User: What chemical problem does this site on the Klebsiella aerogenes permease pose? Here are the starting sequences.

Target: MSASPEAASTATPSAEPGGPVGACRKALDSLQAVDPGKAAKLKSQFTTLVTAATQYSNVRGQVNGTTRQAIDAMYQFQTLHLCAGIDQALMDSLASRGEGAMR

Binder: MSELDERFLRLLERNLRERGYEELAEGARNYVEAFKEAGYSSRSIMEHALALARDTISPEAVEELERLVEEAP

The predicted pose of the binder on its target:
Amino acid sequence: MSASPEAASTATPSAEPGGPVGACRKALDSLQAVDPGKAAKLKSQFTTLVTAATQYSNVRGQVNGTTRQAIDAMYQFQTLHLCAGIDQALMDSLASRGEGAMR
Amino acid sequence: MSELDERFLRLLERNLRERGYEELAEGARNYVEAFKEAGYSSRSIMEHALALARDTISPEAVEELERLVEEAP
């Protein structure tokens, strides 16, 4: 069994280390430590996105080149949006912890 | 890209950047440009981009962007 990468071009969003998905994953892990409830909701969204991208990757070669580039851009846009939501949730959770003291 | 597409993008990008989402704003432009090049309609592109972004921008921006979607062919 091998973890050998069979990556085609760099257009398919996947759990690449250091890519947008990898950065998202790190933020989600941080959120899990701070607010597990919010992390669970965003993990569900993350899993749904990765599943859809994987299904697309299975047929990506059958799509003409211009349409393929468009769908790749769509998944990249969706990934960046999810990451923004995760970062926002992390910041909200950290801010709440810092201001949790009563007056 | 059409004048309407550019108006949509500039409004969306401005609102995203005001909230600190610079990379998302760039992603939105790349998305619209790629789908236009692929031959998709402005309406289809704007509807999808707005549906995705609506929870990251102000309600006022959402209303204005919805008006632009209604103008799209």
């Amino acid at each position: 069994m091998s973890a050998s990468p069979e990556a085609a071009s760099t257009a398919t969003p996947s759990a690449e280390p250091g890519g947008p998905v990898g950065a998202c994953r790190k933020a989600l892990d941080s959120l899990q430590a701070v607010d597990p409830g919010k992390a669970a909701k965003l993990k569900s969204q993350f899993t749904t996105l990765v599943t859809a991208a994987t299904q697309y990757s299975n047929v990506r070669g059958q799509v003409n080149g211009t349409t393929r580039q468009a769908i790749d851009a769509m998944y990249q846009f969706q990934t960046l949006h999810l990451c923004a939501g995760i970062d926002q949730a992390l910041m909200d959770s950290l801010a709440s912890r810092g201001e949790g003291a009563m007056r | 890209m059409s004048e309407l597409d550019e108006r949509f993008l500039r409004l969306l990008e401005r609102n995203l950047r005001e909230r600190g989402y610079e990379e998302l704003a760039e992603g939105a432009r790349n998305y619209v440009e790629a789908f236009k090049e692929a031959g998709y309609s402005s309406r289809s592109i704007m509807e999808h981009a707005l549906a995705l972004a609506r929870d990251t921008i102000s309600p006022e921006a959402v209303e204005e962007l919805e008006r632009l979607v209604e103008e799209a062919p």

Reply: The binder has to cover a greasy helical surface while satisfying the polar groups along it. The target presents Ala70, Met74, Phe77, Leu80 and Ala84 among the polar Thr66, Gln78, His81 and Gln88. The binder meets them with its second and third helices and a loop. All structures and binding changes here are computed, not measured.

User: Each trial substitutes binder residues in the working design, the best so far. Is Tyr31→Phe likely to strengthen binding?

Reply: Yes, likely, and it enters the working design. On helix 2, either ring rests against the target's Met74 and Phe77. The hydroxyl makes no predicted hydrogen bond to the target, so removing it may suit these nonpolar neighbours.

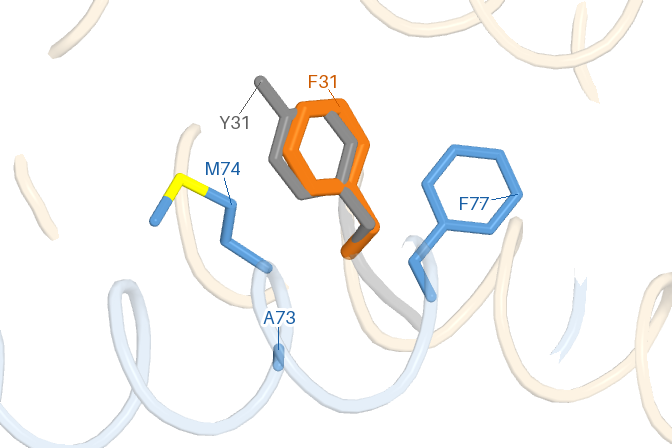
Tyr31→Phe beside Ala73, Met74 and Phe77, with the old side chain gray, the new one orange and target residues blue. Each close-up shows one of several predicted models, with close polar atoms joined by dashes; the text goes by what most predictions agree on, which may be fewer bonds.

User: Which direction does binding move with Asn30→Leu?

Reply: Sharply downward, in the prediction. Asn30 on helix 2 only grazes the target's Ala73 and Gln76, yet the leucine variant has no reliable placement. Such light contacts don't explain the drop.

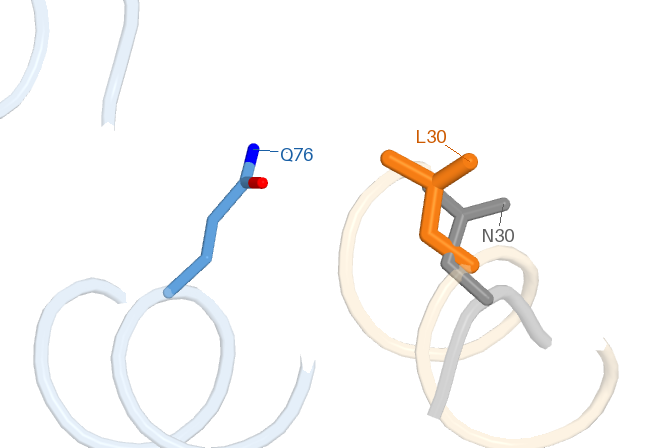
Asn30→Leu near the target's Gln76.

User: How's binding affected by Arg10→Glu?

Reply: It isn't, really, as modelled, so Arg10 stays. Neither side chain keeps contact with the target from helix 1, which probably explains why reversing the charge matters so little.

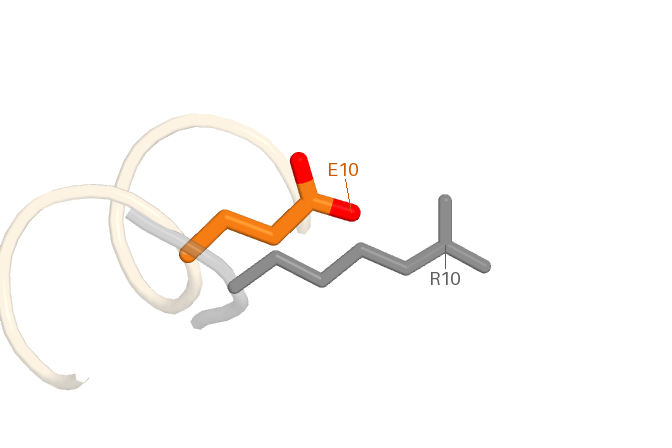
Arg10→Glu, with no target residue close enough to draw.

User: Does Ala28→Ile strengthen binding to the target?

Reply: No, predicted binding gets much weaker. Ala28 on helix 2 lies against the target's Phe77, and with isoleucine the complex becomes uncertain. The space beside that ring may fit a methyl group and little more.

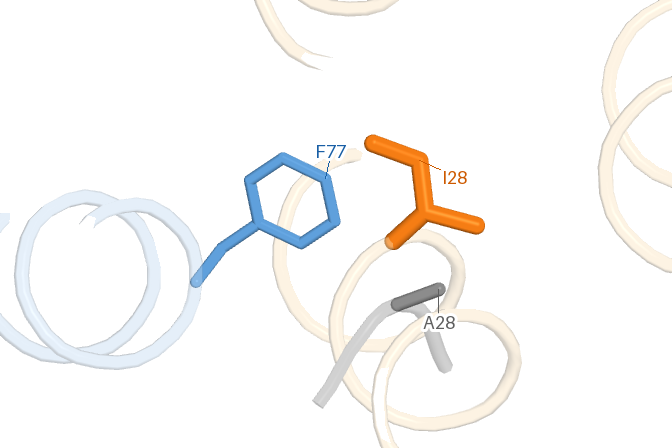
Ala28→Ile beside the target's Phe77.

User: Is Ala49→Tyr + Leu52→Gln likely to strengthen binding?

Reply: No, it probably weakens it greatly, leaving no dependable arrangement. On helix 3, Ala49 brushes the target's Phe77, while Leu52 packs against Phe77, Gln78 and His81. Crowding from tyrosine or a buried polar glutamine could be responsible.

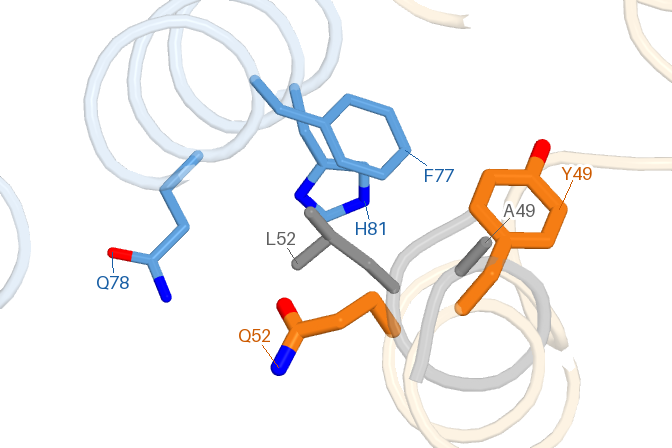
Ala49→Tyr + Leu52→Gln laid onto the earlier design's pose, with the target's Phe77, Gln78 and His81.

User: Which direction does binding move with Leu24→Phe + Ala28→Lys + Leu52→Val?

Reply: Far downward, computationally. All three original residues touch the target's Phe77, and Leu24 on helix 2 also covers Leu80 and His81. The variant cannot be placed with confidence, perhaps because a ring, a charge and a shorter side chain together disrupt that pocket.

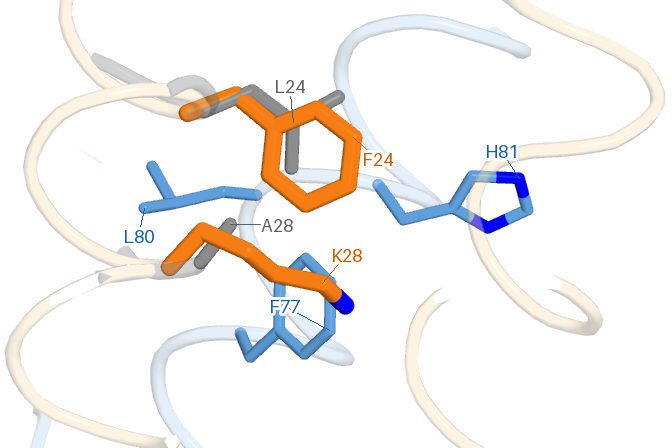
Leu24→Phe + Ala28→Lys laid onto the earlier design's pose, with the target's Phe77, Leu80 and His81.

User: How's binding affected by Tyr21→Asn + Phe31→Val?

Reply: Very negatively, the prediction says, with no clear docking. Tyr21 in the loop covers the target's Ala84, and Phe31 covers Met74 and Phe77. Smaller replacements plausibly leave these surfaces bare, though their effects can't be separated.

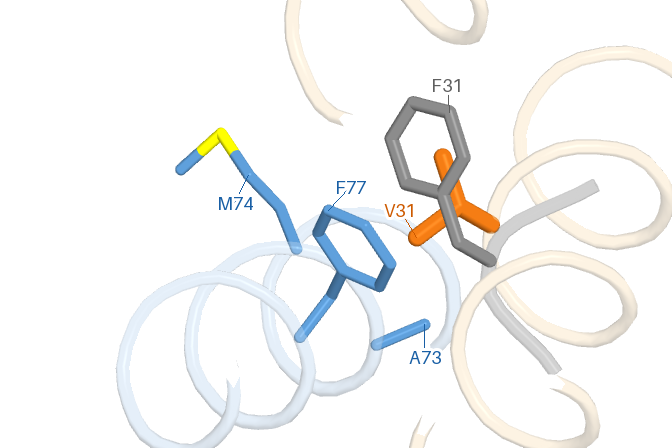
Phe31→Val with the target's Ala73, Met74 and Phe77.

User: Does Leu24→Ile + Phe31→Leu + Leu52→Ala strengthen binding?

Reply: No, it is expected to get far weaker. Three residues that surround the target's Phe77 change shape or shrink, and no convincing complex emerges. All remain nonpolar, which suggests that greasiness without fit is insufficient.

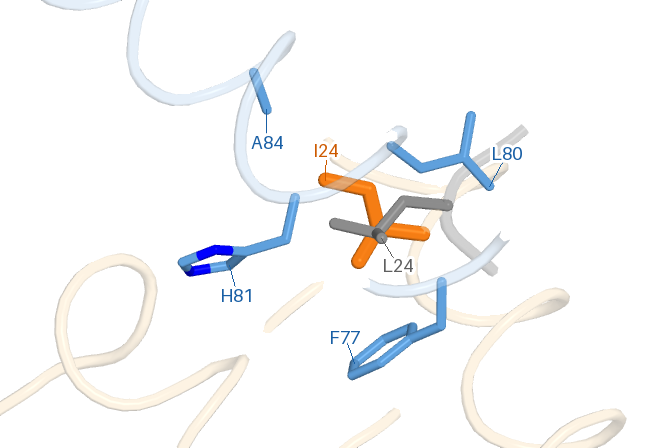
Leu24→Ile with the target's Phe77, Leu80, His81 and Ala84.

User: Is Ala28→Trp + Glu37→Gln + Leu52→Met likely to strengthen binding?

Reply: No, it probably weakens it severely. Ala28 and Leu52 flank the target's Phe77, while Glu37 on helix 2 skims Thr66 and Gln69. The new contacts are unresolved. Tryptophan is a suspect, since even isoleucine fares badly there, but this trial doesn't isolate it.

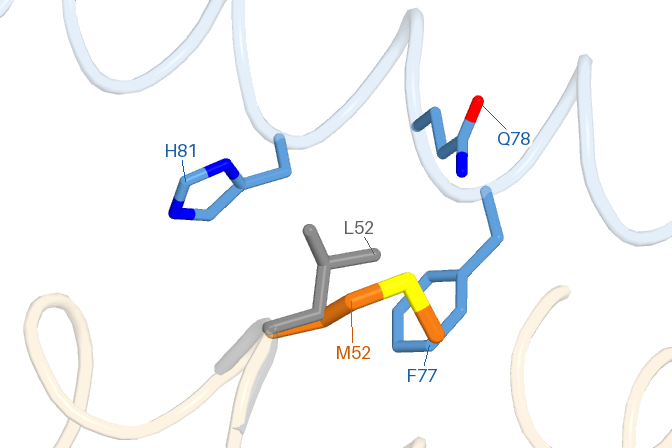
Leu52→Met laid onto the earlier design's pose, with the target's Phe77, Gln78 and His81.

User: Which direction does binding move with Leu52→Ile?

Reply: Upward, as predicted, and the substitution is carried forward. Isoleucine keeps the packing against the target's Phe77 and His81 and the backbone hydrogen bond to His81, but gives up Gln78. Branching nearer the backbone may fit better, though the contacts alone don't explain the gain.

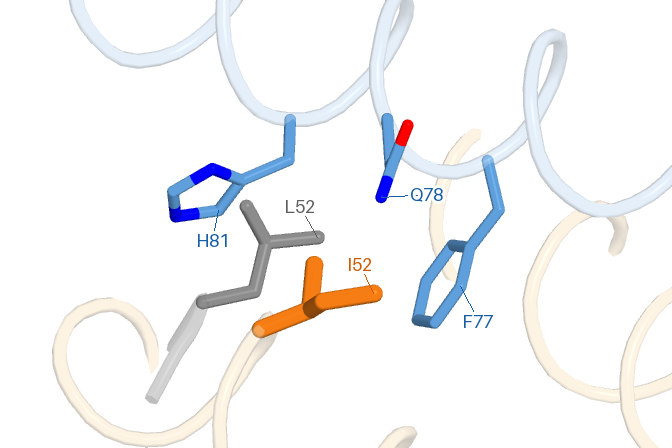
Leu52→Ile with the target's Phe77, Gln78 and His81.

User: How's binding affected by Asp55→Glu?

Reply: Negatively, in the model, so Asp55 stays. From helix 3, aspartate hydrogen-bonds to the target's His81, whereas glutamate only brushes His81 and Gln88. The extra methylene probably carries the same charge out of position.

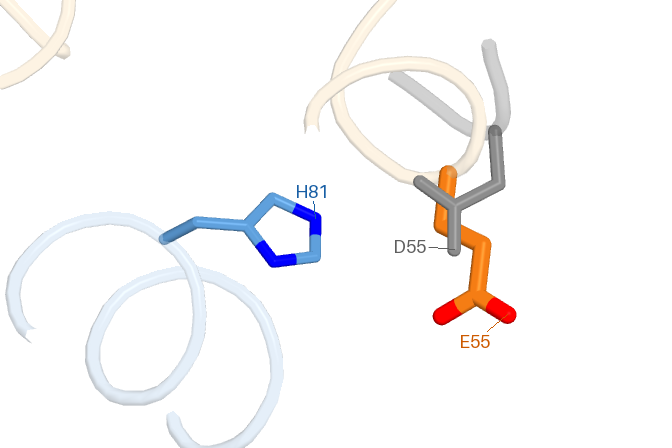
Asp55→Glu beside the target's His81.

User: Does Ala28→Val + Asn30→Ser + Asp55→Gly strengthen binding?

Reply: No, computed binding falls steeply, and the binder's position is left in doubt. Valine adds bulk by the target's Phe77, serine replaces a light contact with Ala73, and glycine removes a side chain bonded to His81. Any of them could contribute.

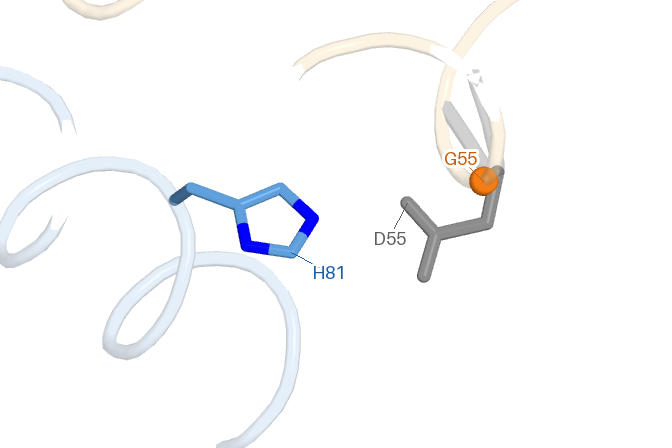
Asp55→Gly laid onto the earlier design's pose, with the target's His81.

User: Is Ala34→Gly + Phe35→Tyr + Glu37→Ile likely to strengthen binding?

Reply: No, a large loss is likely. On helix 2, Ala34 and Phe35 cover the target's Ala70, Phe35 also meets Met74, and Glu37 grazes Thr66. The variant has no trustworthy placement. Glycine may loosen the helix, or tyrosine may bury an unpaired hydroxyl.

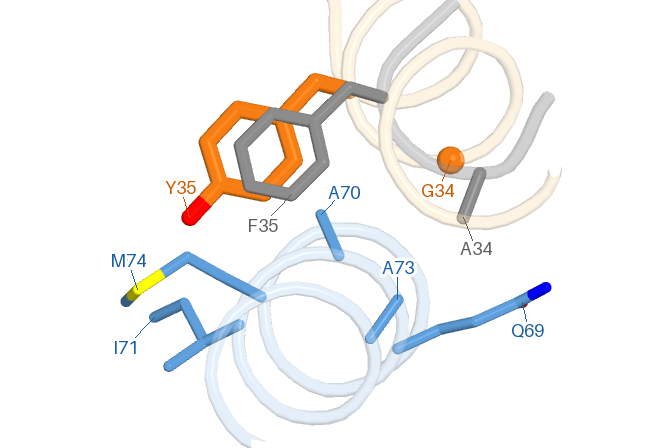
Ala34→Gly + Phe35→Tyr with the target's Gln69, Ala70, Ile71, Ala73 and Met74.

User: Which direction does binding move with Glu23→Phe + Glu37→Leu + Ala38→Phe?

Reply: Steeply downward, by prediction. These helix 2 residues sit at the rim, Glu23 near the target's Leu80, Glu37 near Thr66, and Ala38 near Thr66 and Ala70. Large nonpolar replacements yield no credible complex, possibly through crowding or lost charges.

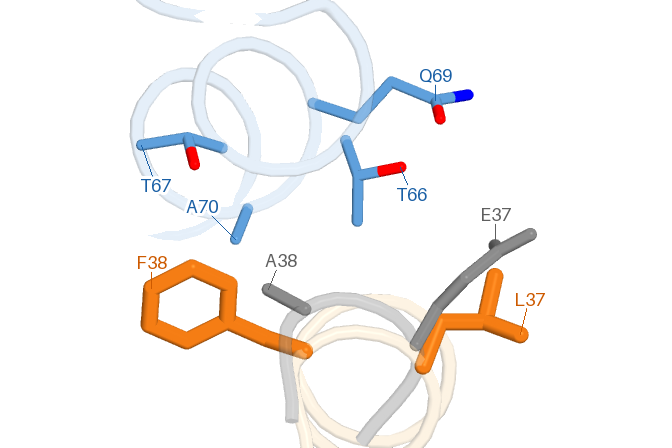
Glu37→Leu + Ala38→Phe with the target's Thr66, Thr67, Gln69 and Ala70.

User: How's binding affected by Glu37→Met + Ala49→Gln?

Reply: Very negatively, as modelled, with the docking undetermined. The original residues make only glancing contact with the target's Thr66 and Phe77, respectively. Glutamine may need more room than alanine leaves, but methionine can't be cleared.

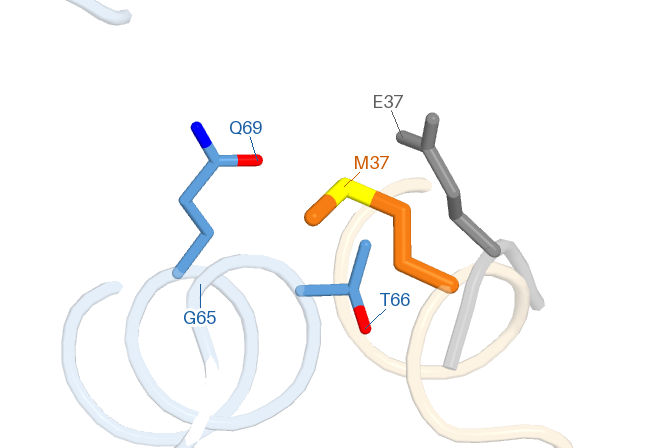
Glu37→Met laid onto the earlier design's pose, with the target's Gly65, Thr66 and Gln69.

User: Does Glu23→Lys + His48→Gln + Thr56→His strengthen binding?

Reply: Yes, predicted binding strengthens, and all three join the working design. On helix 3, Thr56 only brushes the target's His81, whereas His56 hydrogen-bonds to it and packs against Ala84. Asp55 loses its own bond to His81. Position 23 still skims Leu80, and position 48 has no lasting target contact either way. Histidine's ring offers a plausible explanation, but the gain belongs to the set.

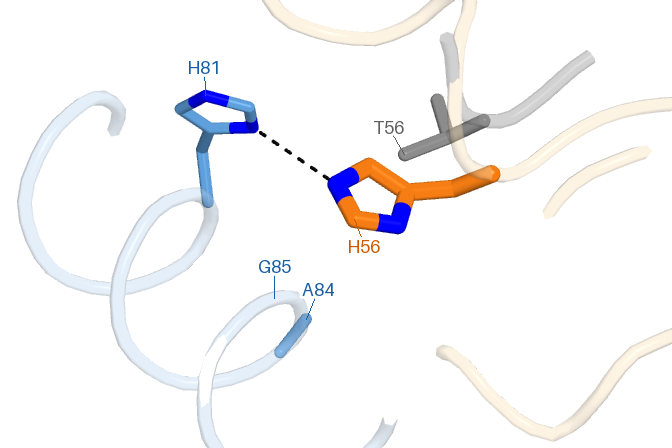
Thr56→His with the target's His81, Ala84 and Gly85.

User: Is Asn30→Arg likely to strengthen binding?

Reply: No, probably neutral, so Asn30 stays. Arginine reaches past the target's Ala73 to Gln76 and Leu80, but touches them all lightly. Given leucine's result, this edge may prefer a polar side chain.

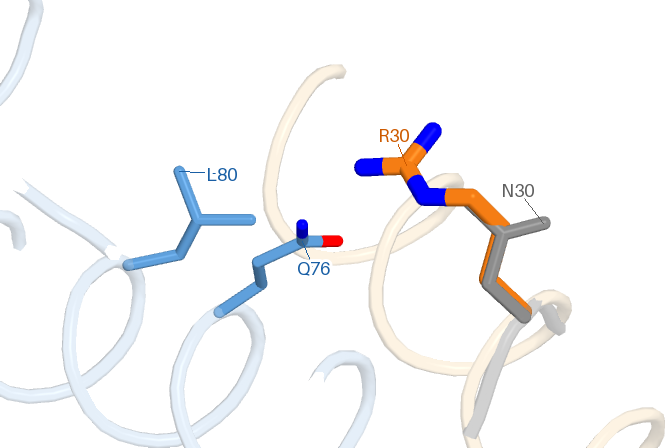
Asn30→Arg with the target's Gln76 and Leu80.

User: Which direction does binding move with Glu37→Arg + Met46→Leu?

Reply: Upward, in the prediction, and both are kept. Arg37 grazes the target's Gln69 as well as Thr66, while position 46 on helix 3 makes no steady target contact before or after. Charge or the binder's internal packing might matter, but the contacts don't settle it.

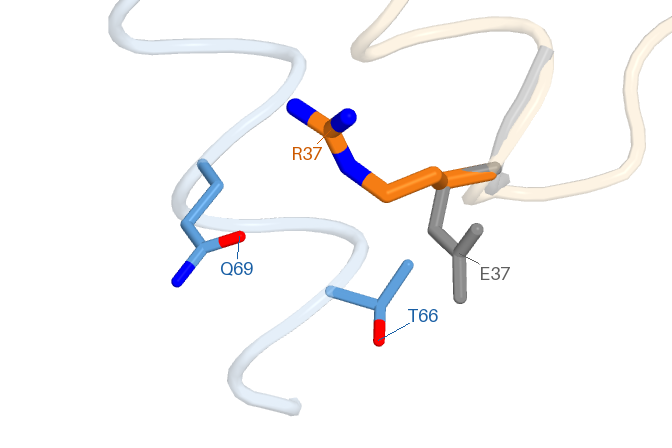
Glu37→Arg with the target's Thr66 and Gln69.

User: How's binding affected by Ala49→Trp?

Reply: Very negatively, as computed, so Ala49 stays. Alanine just reaches the target's Phe77, and with tryptophan no reliable complex is found. This position probably lacks room, which also fits the variants carrying tyrosine or glutamine there.

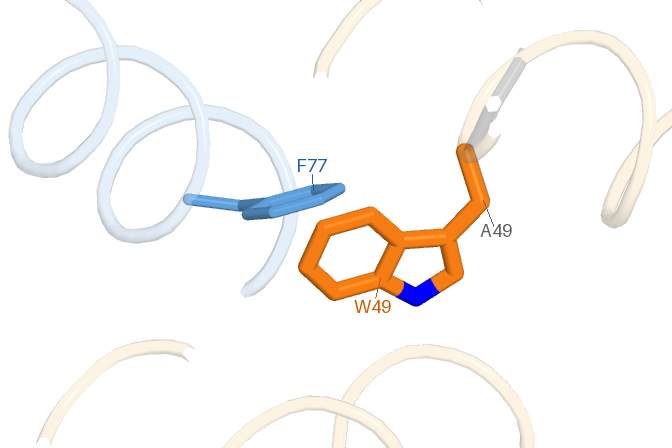
Ala49→Trp laid onto the earlier design's pose, with the target's Phe77.

User: Which design comes out best overall?

Reply: The one carrying Glu23→Lys + Tyr31→Phe + Glu37→Arg + Met46→Leu + His48→Gln + Leu52→Ile + Thr56→His. It is predicted to bind far better than the start, with a confidently modelled interface.

Final binder: MSELDERFLRLLERNLRERGYEKLAEGARNFVEAFKRAGYSSRSILEQALAIARDHISPEAVEELERLVEEAP

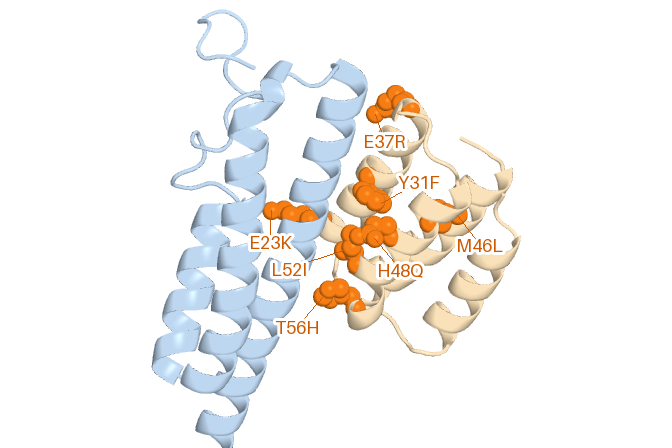
The final complex, with the target pale blue, the binder pale orange and side chains that differ from the start as orange spheres.

User: What does this target want from a binder?

Reply: The predictions favor a close nonpolar fit around the target's Phe77, supplied by the binder's Leu24, Ala28, Phe31 and Ile52. At position 31 they prefer a ring without a hydroxyl, and at 52 isoleucine over leucine. The binder's Ala34 and Phe35 extend the cover to the target's Ala70 and Met74, and Tyr21 covers Ala84.

The target's His81 takes well-placed hydrogen bonds, here from the backbone of Ile52 and from His56, which also packs against His81 and Ala84. The favored design keeps rim positions 23, 30 and 37 polar or charged.

The predictions argue against bulk at binder positions 28 and 49, leucine at 30, and lengthening Asp55 while it bonds to His81. Combinations that reshape several packing residues at once, or make the rim greasy, also fare poorly.